Biochemist: A strand tyrosine sits amid the site on our target, the tail terminator of an unclassified Caudoviricetes phage. The binder is a nanobody, numbered sequentially rather than by an antibody scheme.

Target: MIEGFFRERLEVAFPQLKWSENNYVEQDHTGTIYKEAGGTPDIYETGLQFPYYMVFIRSSDFDLAQRAAEGSVEIFHRMKEEEYTNYNGDTYEIIFIEATADATRIGRDESLMEWSSNFKVTLRRKNT

Starting nanobody: QVQLVESGGGLVQAGGSLRLACIASGRTDSIIIMAWFRQAPGKEREFVAAIDWGGETTYYGESVKGRFTISRDNAKNTVYLQMNRLKPEDTAVYFCAADTSRHLPRLFRGPADFWGQGTQVTVSS

Structure prediction before any mutation:
């Protein structure tokens, strides 16, 4: 869906992290974009969808982990009217992005600090 | 309760393929994520793959991405693991798991609400 929209911008903003999408990565200094599970199909019959995304950070640099999660909120919260075409050629109209909470410290996994930021996206898949 | 039954394990030569299946029964309406884990003798259980039970989003462990594909068949309450380009290192007991929460980072570490009995996969060199 639009995991790449998040990843592309975060790679520029936080090049110190190695970024991936929907893959479990245990390495230090990584960020991962997860599309959250448990969503339902379009229930409004308007073509609108409301997927949720998590930006998940793992780093032994505790300040970097926090800055990346908080920076993600600063970048994406209240972003409006973007268009994104994924590597499959699917095009989405991104109407609105909102953070669902402040960036959250999940906790430590041994020497690594884990942080997340969570977003609700209002989007429509464009017909081609 | 939820019951999970795995099938499709066996012996295969390196470079070969297997397809595992896991059939869910019981109170399956509460399931959010279905997953596969594996455990080789003397090793800790390792996350392999997961799928959003109500959607199409898939999640993979680093060691299997690009080789394994998780999928589901809603009509059969079944999740599949297609394993391609198998290596001797893939030898393990493969467990189906189901979880009723959305705690992805915790799920990847191994807690899940329901577990199958496991199916043996052996990859010979």
């Amino acid at each position: 869906m639009i995991e790449g929209f998040f990843r592309e911008r975060l790679e520029v903003a936080f090049p110190q992290l190695k970024w991936s999408e929907n893959n479990y990565v245990e390495q230090d200094h990584t960020g991962t974009i997860y599309k959250e599970a448990g969503g339902t199909p379009d229930i409004y019959e308007t073509g609108l969808q409301f997927p949720y995304y998590m930006v998940f950070i793992r780093s032994s640099d505790f300040d970097l982990a926090q800055r990346a999660a908080e920076g993600s909120v600063e970048i994406f919260h209240r972003m409006k009217e973007e268009e994104y075409t994924n590597y499959n050629g699917d095009t989405y109209e991104i109407i609105f992005i909102e953070a669902t909470a402040d960036a959250t410290r999940i906790g430590r996994d041994e020497s690594l600090m884990e942080w997340s930021s969570n977003f609700k996206v209002t989007l429509r898949r464009k017909n081609t | 309760q939820v019951q999970l039954v795995e099938s499709g394990g066996g012996l295969v030569q390196a470079g070969g393929s297997l397809r595992l299946a896991c059939i869910a029964s019981g109170r399956t309406d509460s399931i959010i994520i279905m997953a596969w884990f594996r455990q080789a003798p003397g090793k800790e259980r390792e996350f392999v793959a997961a799928i959003d039970w109500g959607g199409e989003t898939t999640y993979y462990g680093e060691s299997v991405k690009g080789r394994f594909t998780i999928s589901r068949d809603n009509a059969k309450n079944t999740v599949y693991l297609q394993m391609n380009r198998l290596k001797p290192e893939d030898t393990a007991v493969y467990f189906c798991a189901a979880d009723t929460s959305r705690h992805l980072p915790r799920l990847f570490r191994g807690p899940a609400d329901f577990w199958g009995q496991g199916t043996q996969v052996t990859v010979s060199s």

Structural biologist: That tyrosine is the target's Y34. Every structure and binding effect here comes from computation, not measurement. Swaps are always in the nanobody, and each variant is built on and compared with the reference, the best design so far.

Biochemist: Take T57Y+R102N+P105V. In CDR2, T57 hydrogen-bonds to target K35. In CDR3, R102 lies against target A37 and G38, bonding to their backbone, and P105 rests on target M54 and F56. What happens to the predicted favourability of binding?

Structural biologist: It goes down, so the start remains the reference. V105 keeps proline's partners, but Y57 merely leans on K35 and N102 only grazes target E36 and A37. Binder D52 also loses its bond to G38, while binder R109 gains contact with target D109. The lost hydrogen bonds probably contribute.

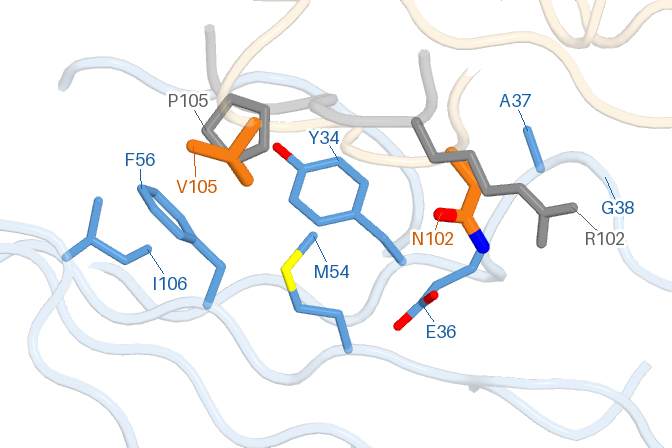
R102N and P105V near target A37, G38, M54 and F56, with old side chains gray, new ones orange and target residues blue. The close-ups each come from a single predicted structure, whose polar contacts are dashed; only those that persist from model to model count as bonds in the text.

Biochemist: Is predicted binding enhanced by T57V+L104F+R109L? Besides T57, this changes two CDR3 residues: L104, against target Y34, and R109, which salt-bridges target E114 near the like-charged target R58.

Structural biologist: No, greatly diminished, with no reliable pose to inspect. Valine lacks threonine's hydroxyl and leucine cannot form a salt bridge, so lost polar pairing is a plausible cause.

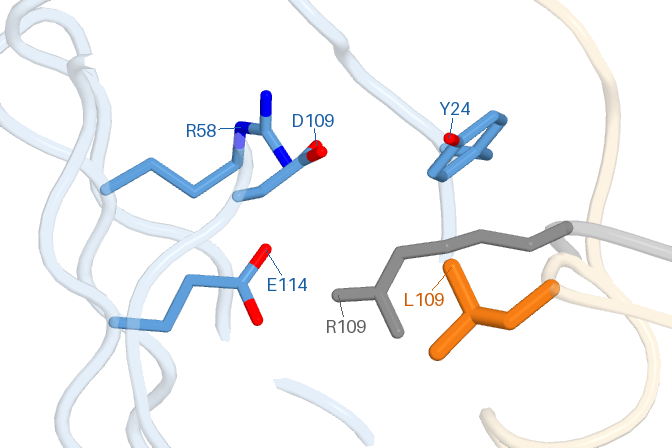
R109L overlaid on the reference pose, near target R58, D109 and E114.

Biochemist: How would you classify P105S+F108V? P105 meets target M54 and F56, while F108, also in CDR3, lies against target Y24 and Y34.

Structural biologist: Strongly affinity-reducing in the prediction, and no convincing complex emerges. Serine is polar and valine much smaller than phenylalanine, so both hydrophobic contacts probably suffer.

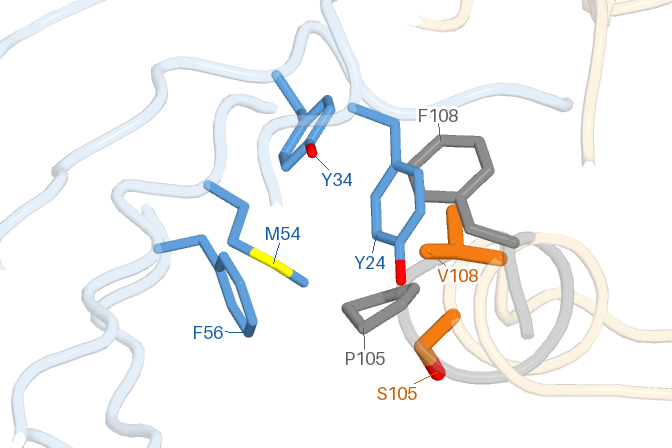
P105S and F108V overlaid on the reference pose, near target Y24, Y34, M54 and F56.

Biochemist: Y59N+P105Y+F108W changes those positions along with CDR2's Y59, which touches target N22 and Y34 and bonds to the K35 backbone. How does computed favourability respond?

Structural biologist: It falls steeply, and the placement is uncertain. Asparagine probably cannot match tyrosine's reach, while the larger rings may crowd CDR3.

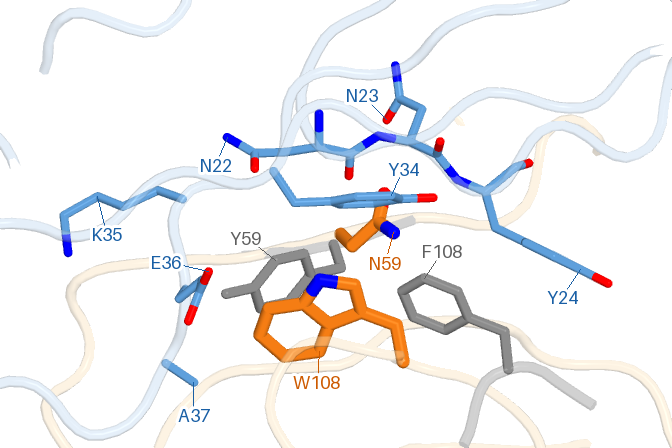
Y59N and F108W overlaid on the reference pose, near target N22, Y24, Y34 and K35.

Biochemist: Does Y59S+L104G enhance modelled binding? Both original residues touch target Y34.

Structural biologist: No, it is much diminished, without a dependable pose. Such small replacements would presumably leave Y34 poorly covered and the K35 backbone out of reach.

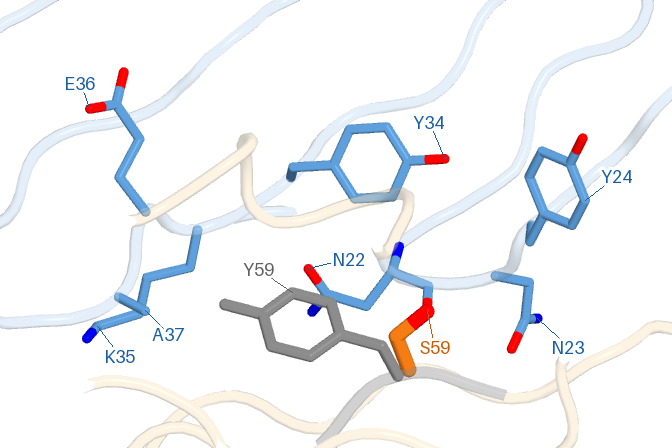
Y59S overlaid on the reference pose, near target N22, Y34 and K35.

Biochemist: Where does R102A+F108D belong? R102 holds target A37 and G38, and F108 meets target Y24 and Y34.

Structural biologist: It is predicted to be sharply affinity-reducing, with no settled binding mode. Alanine has no side-chain hydrogen-bond donor, and placing aspartate against aromatic rings probably costs it favourable hydration.

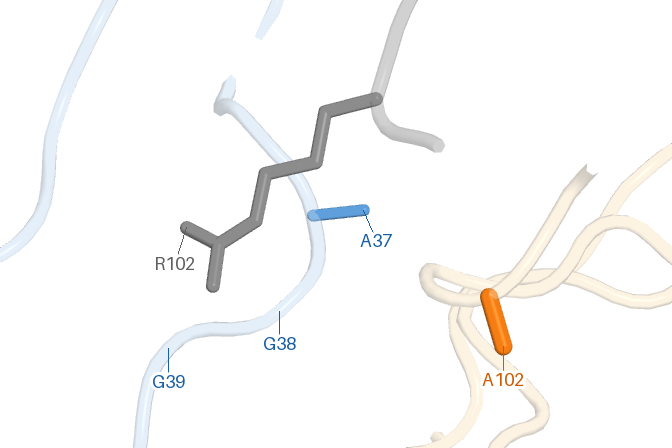
R102A overlaid on the reference pose, near target A37, G38 and G39.

Biochemist: What does I32L+P105L+F108L do to predicted favourability? I32, in CDR1, touches target A37, while the others cover target M54, F56, Y24 and Y34.

Structural biologist: It drops a long way, and the docking is doubtful. All three positions stay nonpolar, which suggests that shape matters as well as hydrophobicity.

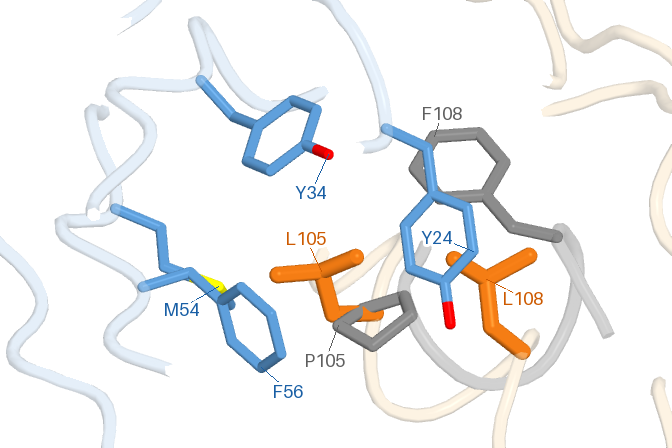
P105L and F108L beside target Y24, Y34, M54 and F56.

Biochemist: Is computed binding improved by D52E+L104F+F108L? CDR2's D52 touches target A37 and bonds to the G38 backbone, while L104 and F108 share target Y34.

Structural biologist: No, it is far weaker, with no trustworthy arrangement. Exchanging leucine and phenylalanine preserves their combined bulk but may put it in the wrong places, and glutamate may be too long.

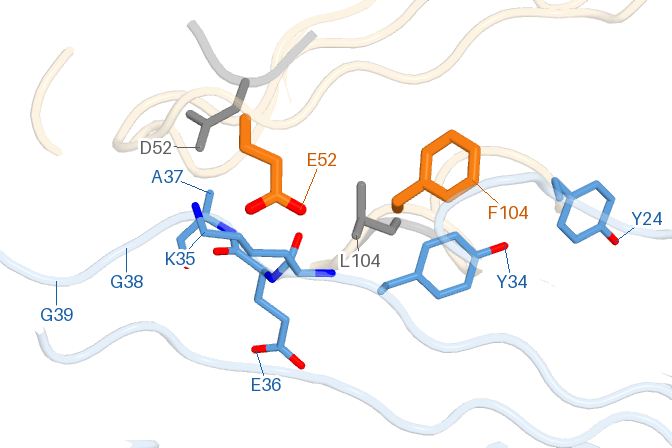
D52E and L104F beside target Y34, A37 and G38.

Biochemist: How do you class D52Y+Y59N+R109Y? The original residues hydrogen-bond to target G38 and K35 and salt-bridge target E114, respectively.

Structural biologist: Heavily affinity-reducing, by prediction, with the pose unresolved. Polar contacts across the site could be disrupted together, so no single swap can be blamed.

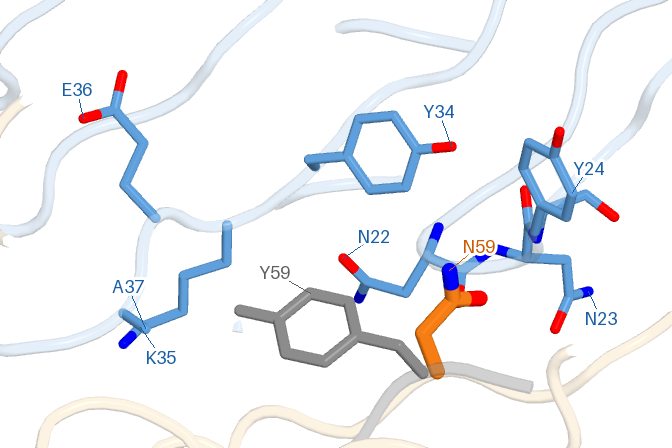
Y59N overlaid on the reference pose, near target N22, Y34 and K35.

Biochemist: And modelled favourability with D52Y+Y59W+L104T? D52 sits by target A37 and G38, Y59 by target N22, Y34 and K35, and L104 by that same Y34.

Structural biologist: It goes well down, leaving no credible complex. Tryptophan stays aromatic but lacks tyrosine's hydroxyl, and the extra CDR2 bulk or shorter threonine could also spoil the fit.

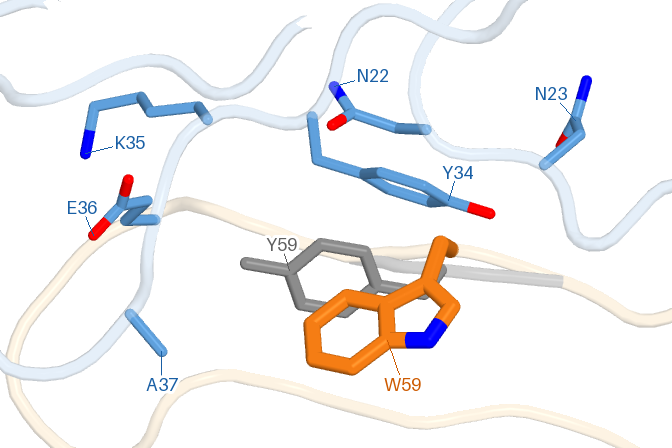
Y59W overlaid on the reference pose, near target N22, Y34 and K35.

Biochemist: Does I32R+I33V+F108Y strengthen predicted binding? Both CDR1 isoleucines touch target A37, and F108 meets target Y24 and Y34.

Structural biologist: No, it weakens greatly, and the orientation is unreliable. The added hydroxyl may be unwelcome among those tyrosines, but altered packing around A37 could equally be responsible.

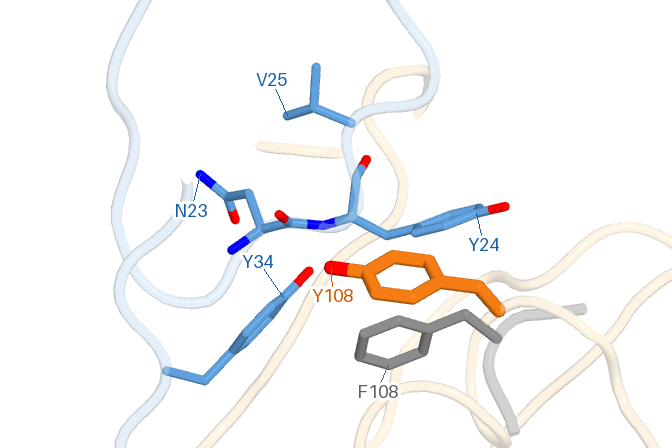
F108Y overlaid on the reference pose, near target Y24, V25 and Y34.

Biochemist: Classify R102K+L104G+F108W. R102 bonds to target A37 and G38, L104 touches target Y34, and F108 spans target Y24 and Y34.

Structural biologist: Severely affinity-reducing as modelled, without a clear pose, so the start is still the reference. Lysine preserves the charge, but glycine and tryptophan probably distort the packing around Y34.

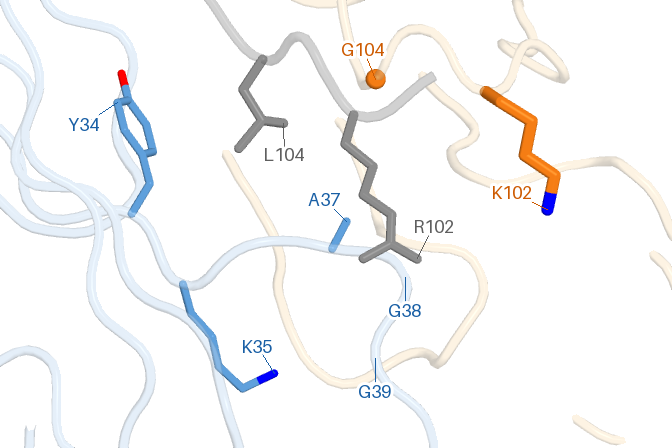
R102K and L104G overlaid on the reference pose, near target Y34, A37 and G38.

Biochemist: How does I33Y+P111G affect computed favourability? I33 touches target A37, while P111, in CDR3, makes no lasting target contact.

Structural biologist: It rises greatly, making this the new reference. Y33 still touches A37 and now hydrogen-bonds to its backbone, and binder P105 gains target I106. Meanwhile, binder I32 leaves A37, and binder D52 and R102 lose their bonds to target G38. The new bond plausibly helps, but G111, though still without steady contact, might let the loop settle differently.

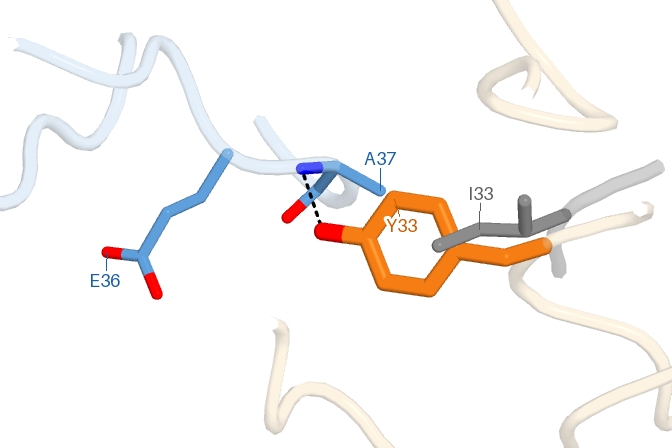
I33Y beside target E36 and A37.

Biochemist: On that reference, is predicted binding enhanced by T58D+L104F+R109K? CDR2's T58 brushes target N22, L104 has been touching target Y34, and R109 now rests against and salt-bridges target D109.

Structural biologist: No, markedly diminished, with no firm pose, so the reference stands. Lysine may not reproduce arginine's pairing geometry, but L104F has accompanied large predicted losses before and is also suspect.

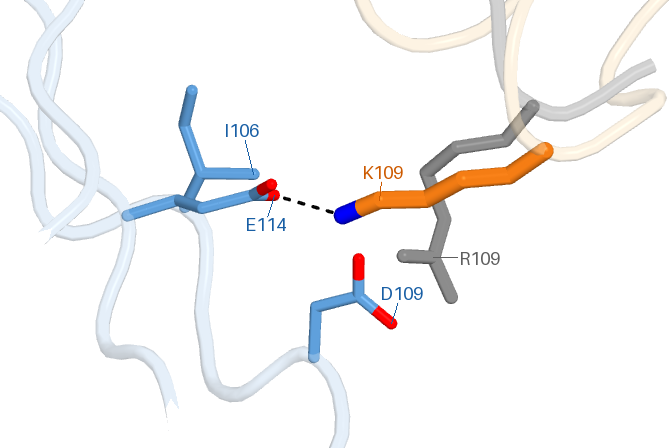
R109K near target I106, D109 and E114.

Biochemist: Which class fits T58S+H103D+P105I? T58 skims target N22, CDR3's H103 has no persistent contact, and P105 touches target M54, F56 and I106.

Structural biologist: Affinity-enhancing in the prediction, so it becomes the reference. S58 still skims N22, D103 makes no steady contact, and I105 keeps M54 and F56 but loses I106. Isoleucine suits a hydrophobic patch, yet these contacts don't explain the gain, and no swap is isolated.

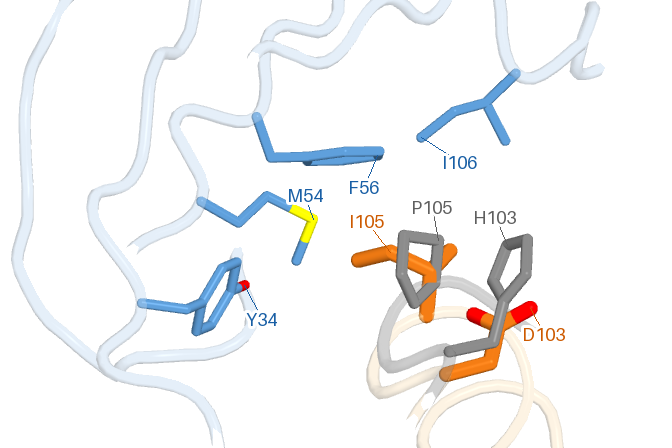
P105I and H103D near target Y34, M54, F56 and I106.

Biochemist: Which design is best overall?

Structural biologist: That one, carrying I33Y+T58S+H103D+P105I+P111G. It has a confidently modelled interface and is predicted to bind far better than the start.

Final nanobody: QVQLVESGGGLVQAGGSLRLACIASGRTDSIIYMAWFRQAPGKEREFVAAIDWGGETSYYGESVKGRFTISRDNAKNTVYLQMNRLKPEDTAVYFCAADTSRDLIRLFRGGADFWGQGTQVTVSS

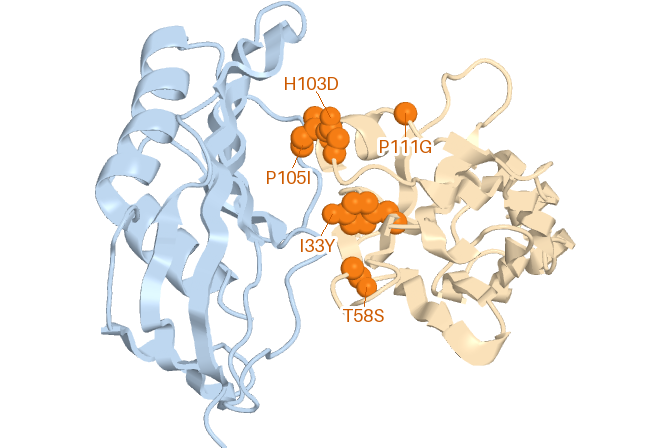
The whole final complex, with the target pale blue, the binder pale orange and side chains that differ from the start as orange spheres.

Biochemist: So what does this target want from a binder?

Structural biologist: The predictions favour surrounding target Y34 with binder Y59, L104 and F108, with Y59 also bonding to the target's K35 backbone. Target Y24 takes binder F108 and framework F47, plus a backbone hydrogen bond from binder Y60. They also favour tyrosine at binder 33 for the target's A37 backbone, a nonpolar residue such as isoleucine at binder 105 for target M54 and F56, and arginine at binder 109 for target E114 or D109.

Avoid shrinking, enlarging or adding charge to the residues around Y34, and be cautious about replacing binder D52, R102 or R109. Every variant altering those positions is predicted to bind worse, though always with several swaps together, so each individual preference remains an inference.